Target, the uncharacterized HTH-type transcriptional regulator PF2053 from Pyrococcus furiosus: MRRMDKVDLQLIKILSQNSRLTYRELAEMLGTTRQRVARKVDKLKKLGIIRKFTIIPNLEKLNYMYAILLIKVKATENIYQVAKVLKDHEDVKILELGVGKYNIIAHVLVPKDIKKAQEKVNDVIKEINGIEDLEVEFVSDIPKFELL

Starting design, a 69-residue minibinder: NEVEERKAQLLIAKYFELAQFFKRKGDEGKLRRYSEKLSALLDEYHRRYDSDRHKDIIDAGTAFLRSIQ

The site on the target pairs a helix, Ile114 to Lys126, with a strand, Glu132 to Phe138. Nonpolar residues such as Val121, Val136 and Phe138 lie among polar and charged ones. The binder engages them mainly through helix 1.

Every gain, loss and neutral effect described here is a computational estimate, as is every structure. Each candidate is compared with the baseline, the best design so far.

## Candidate 1: Ile57→Phe

Ile57→Phe, in binder helix 3, leaves predicted affinity about the same. Either side chain rests against target Ile114, so the aromatic ring seems to add little. Ile57 stays.

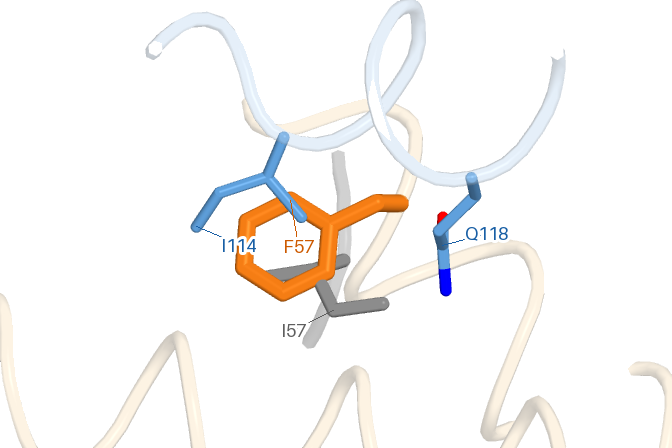
Ile57→Phe, with the old side chain gray, the new one orange, and target Ile114 and Gln118 blue. Dashes in these pictures mark polar contacts in a single prediction; the discussion ignores those that don't recur across predictions.

## Candidate 2: Asp56→Thr

Also in helix 3, Asp56→Thr is computed to be neutral and is not kept. Both residues only graze target Lys115, which suggests that the negative charge contributes little.

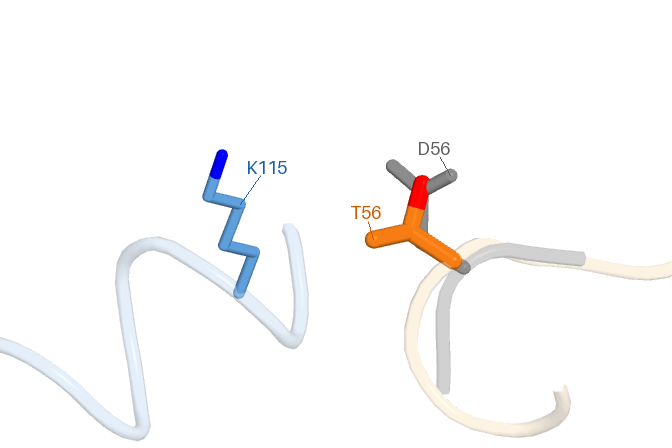
Asp56→Thr beside target Lys115.

## Candidate 3: Phe21→Val

With Phe21→Val in helix 1, predicted binding is essentially unchanged. Valine loses the ring's contact with target Ile131 but still reaches Ile125 and Leu134, so a smaller nonpolar residue apparently suffices. The baseline retains Phe21.

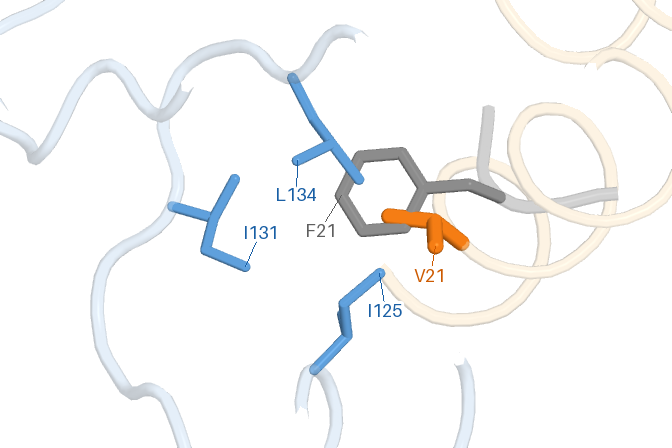
Phe21→Val with target Ile125, Ile131 and Leu134.

## Candidate 4: Lys14→Tyr + Glu17→Ser

Predicted affinity falls sharply with Lys14→Tyr + Glu17→Ser, both in helix 1. In the baseline, Lys14 forms a salt bridge with target Glu137, and Glu17 touches target Val121. The candidate cannot be placed reliably on the target, so its contacts are unknown. Neither change can be blamed alone, and both are dropped.

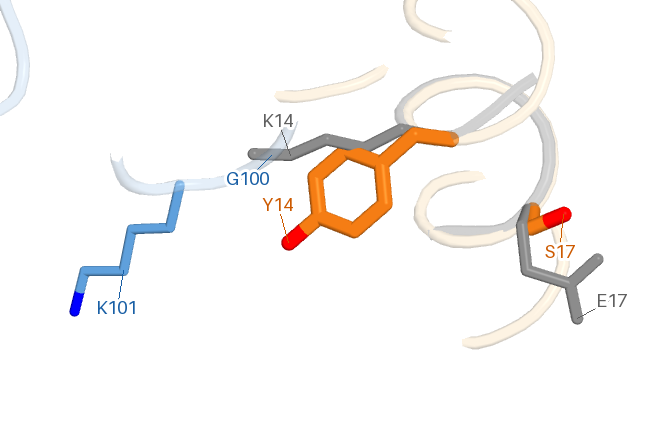
Lys14→Tyr + Glu17→Ser, with the old binder laid onto the new pose and target Gly100 and Lys101 drawn.

## Candidate 5: Glu17→Ile

Glu17→Ile is predicted to boost binding greatly. Where glutamate meets only target Val121, isoleucine also reaches Gln118, Val136 and Phe138, spanning the target's helix and strand. The likely reason is that a branched hydrocarbon fills this largely nonpolar patch without the cost of stripping water from a charge. This candidate becomes the baseline.

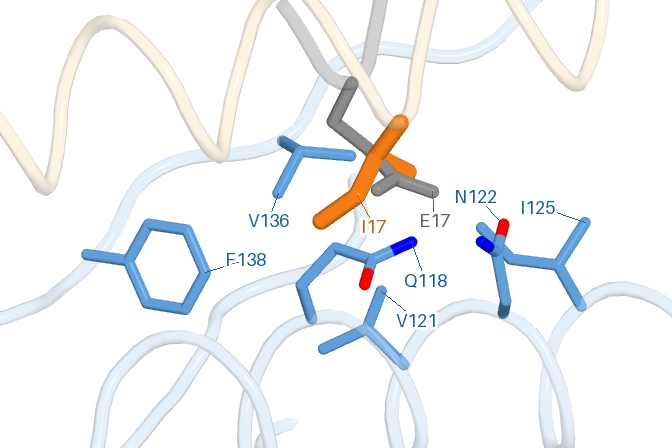
Glu17→Ile among target Gln118, Val121, Asn122, Ile125, Val136 and Phe138.

## Candidate 6: Gln9→Glu + Gln20→Asn

The candidate carrying Gln9→Glu + Gln20→Asn in helix 1 is expected to be a much weaker binder. Gln20 hydrogen-bonds to target Gln118 and Asn122, whereas asparagine, one carbon shorter, makes no lasting contact. Glu9 still touches target Ile114 but sets a charge against it. Either effect could matter, and neither change is kept.

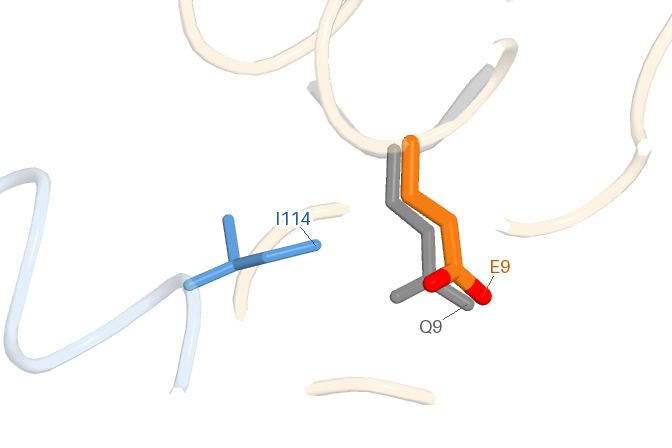
Gln9→Glu beside target Ile114.

## Candidate 7: Phe16→Gln

Phe16→Gln, in helix 1, is computed to be unfavorable. Glutamine keeps the contact with target Gln118 and adds a hydrogen bond to it, but binder Gln20 loses its own bond to that residue. A new polar partner may simply displace an old one while sacrificing nonpolar surface. The baseline stands.

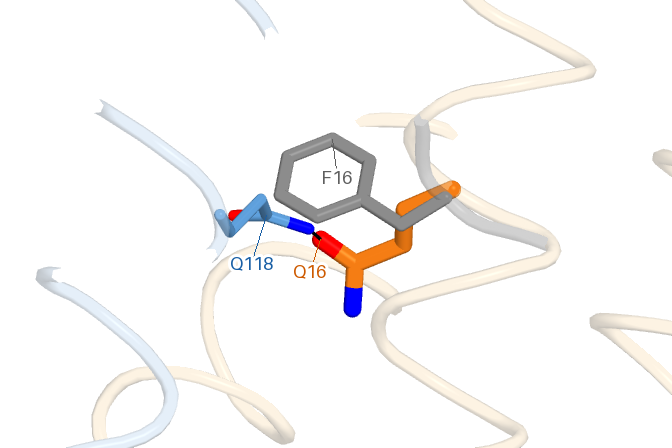
Phe16→Gln beside target Gln118.

## Candidate 8: Leu18→Met

Predicted affinity holds steady with Leu18→Met in helix 1. Leucine lies along target Leu134, Glu135 and Val136, while methionine touches only Glu135. New contacts elsewhere, including a salt bridge from binder Lys14 to target Glu135, may compensate. Leu18 stays.

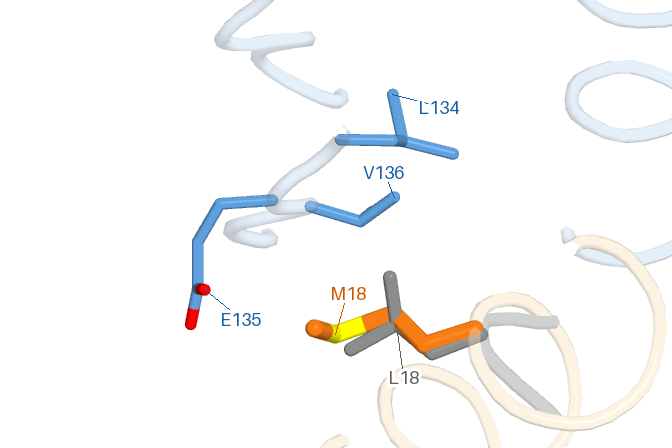
Leu18→Met with target Leu134, Glu135 and Val136.

## Candidate 9: Leu10→Trp

Leu10→Trp, in helix 1, is predicted to diminish binding severely. Tryptophan keeps leucine's contacts with target Met65, Ile114 and Phe138 and adds Lys112 and Ala117. However, binder Arg6, Ala13 and Lys14 all lose some packing, suggesting that the bulky ring disturbs its neighbors' fit. The change is discarded.

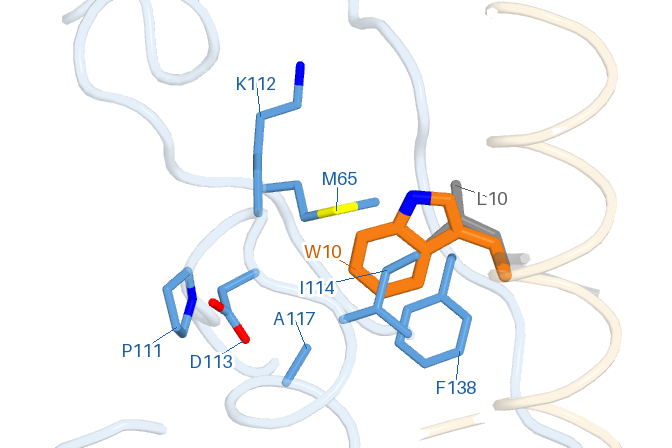
Leu10→Trp among target Met65, Lys112, Ile114, Ala117 and Phe138.

## Candidate 10: Phe16→Leu + Asp56→Ala

Predicted binding is stronger with Phe16→Leu + Asp56→Ala. Leu16 lies against target Gln118 and Ala56 against target Lys115, just as their predecessors do, so the contacts do not explain the gain. Neither change can take the credit alone, and both enter the baseline.

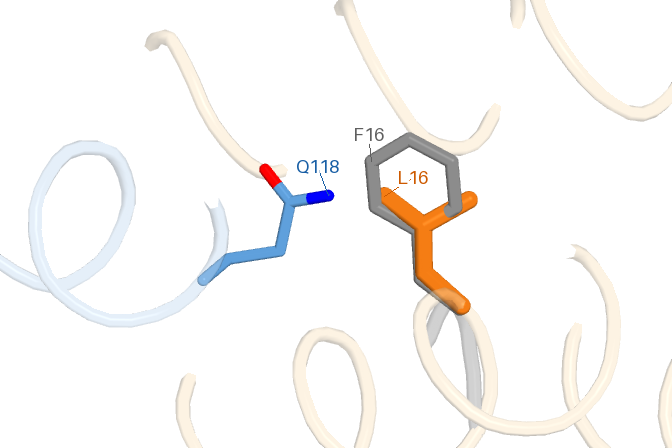
Phe16→Leu beside target Gln118.

## Candidate 11: Leu18→Ile

Leu18→Ile makes no appreciable difference to predicted affinity. Isoleucine retains target Val136 but gives up Leu134 and Glu135. Together with the methionine result, this suggests that the position tolerates several nonpolar shapes. Leucine is retained.

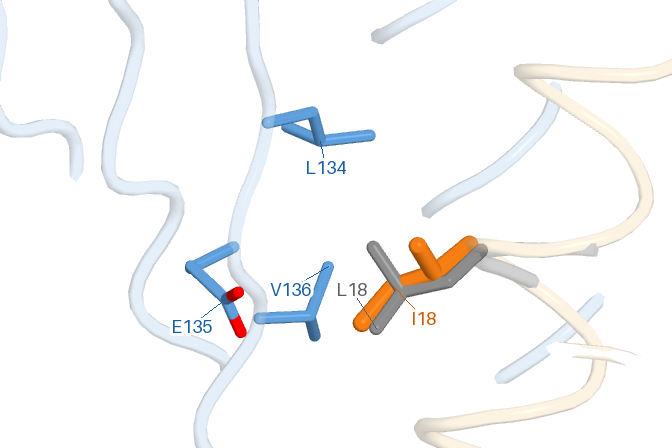
Leu18→Ile with target Leu134, Glu135 and Val136.

## Candidate 12: Gln9→Ala

With Gln9→Ala, predicted affinity rises slightly. Alanine largely withdraws from target Ile114, and His54, in a binder loop, now meets that residue. This new contact, or alanine's preference for helices, may account for the small gain. The change joins the baseline.

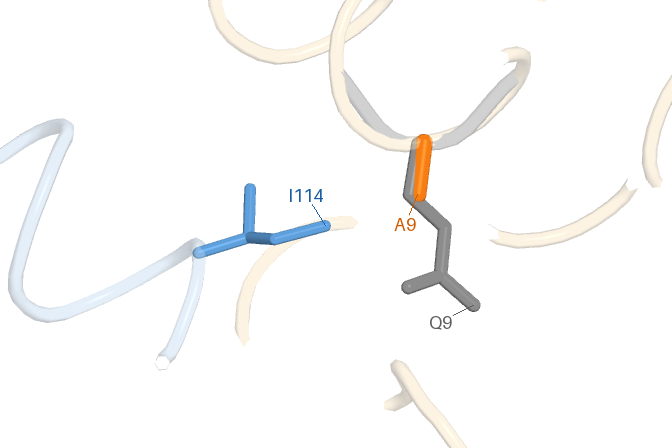
Gln9→Ala beside target Ile114.

## Candidate 13: Arg6→Val

Arg6→Val, early in helix 1, is computed to be slightly unfavorable. Arginine hydrogen-bonds to the backbone of target Lys112 and lies against Lys112 and Ile114. Valine only brushes Ile114 and cannot make that bond, which probably explains the dip. Arg6 stays.

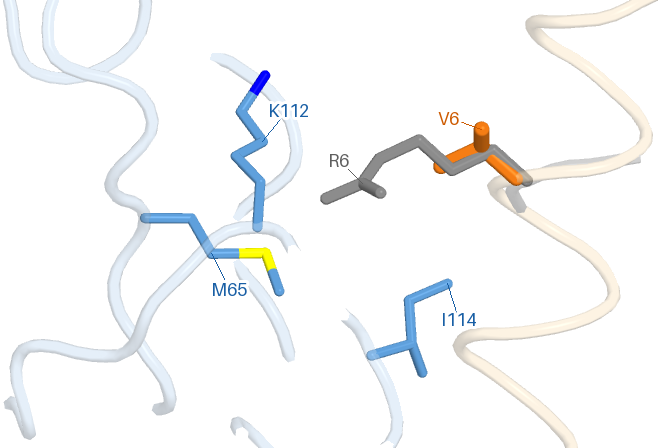
Arg6→Val with target Met65, Lys112 and Ile114.

## Candidate 14: Lys14→Phe

Predicted binding is far weaker with Lys14→Phe. The ring preserves contact with target Val136 and Phe138 but cannot form the salt bridge to Glu137. The positive charge therefore seems important, a reading also consistent with the earlier candidate containing Tyr14. Lysine is kept.

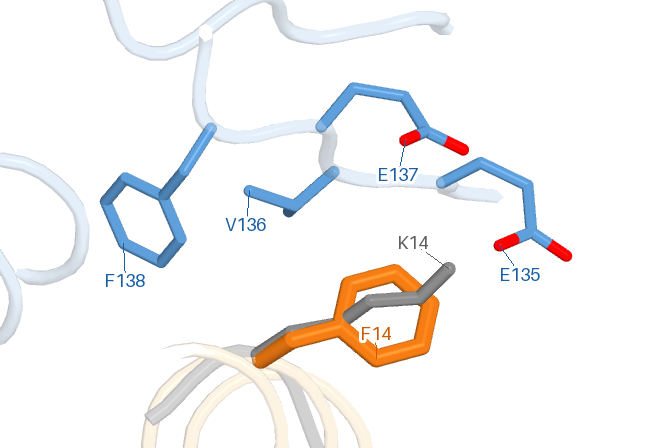
Lys14→Phe with target Glu135, Val136, Glu137 and Phe138.

## Candidate 15: Leu16→Thr

Leu16→Thr is expected to give a weaker binder. Threonine scarcely reaches target Gln118, and binder Gln20 loses its hydrogen bond there, as it does with Gln16. Binder Ile17 also loses target Val136. A sizable nonpolar residue at position 16 appears to support its neighbors, and Leu16 remains.

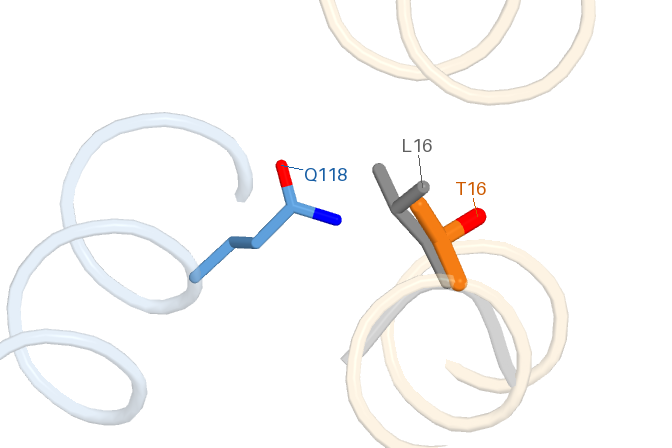
Leu16→Thr beside target Gln118.

## The best design and what the target wants

Candidate 12 ranks highest. It carries Gln9→Ala + Phe16→Leu + Glu17→Ile + Asp56→Ala, and its predicted binding is far stronger than the starting design's, with a confidently modelled interface.

Final sequence: NEVEERKAALLIAKYLILAQFFKRKGDEGKLRRYSEKLSALLDEYHRRYDSDRHKAIIDAGTAFLRSIQ

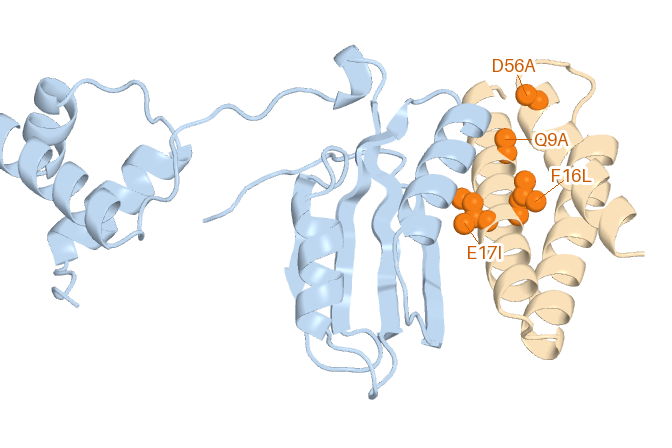
The final complex, with the target pale blue, the binder pale orange, and side chains that differ from the start as orange spheres.

The predictions favor a binder helix that lays medium-sized nonpolar side chains across the target's helix and strand. On the binder, Ile17 is the clearest case, joined by Leu10 against target Met65, Ile114 and Phe138, and by Leu16 against target Gln118. Binder positions 18, 21 and 57 accept the nonpolar alternatives tried, and alanine is mildly preferred to glutamine at position 9.

Around this core, the predictions favor polar side chains long enough to reach their partners: above all binder Lys14 to target Glu137, and more modestly Arg6 to the backbone of target Lys112. Binder Gln20, bonding to target Gln118 and Asn122, probably belongs here too, although it is never changed alone. The things to avoid are tryptophan's bulk at binder position 10, an aromatic ring in place of the charge at 14, a polar residue at 16, and an acidic one at 17.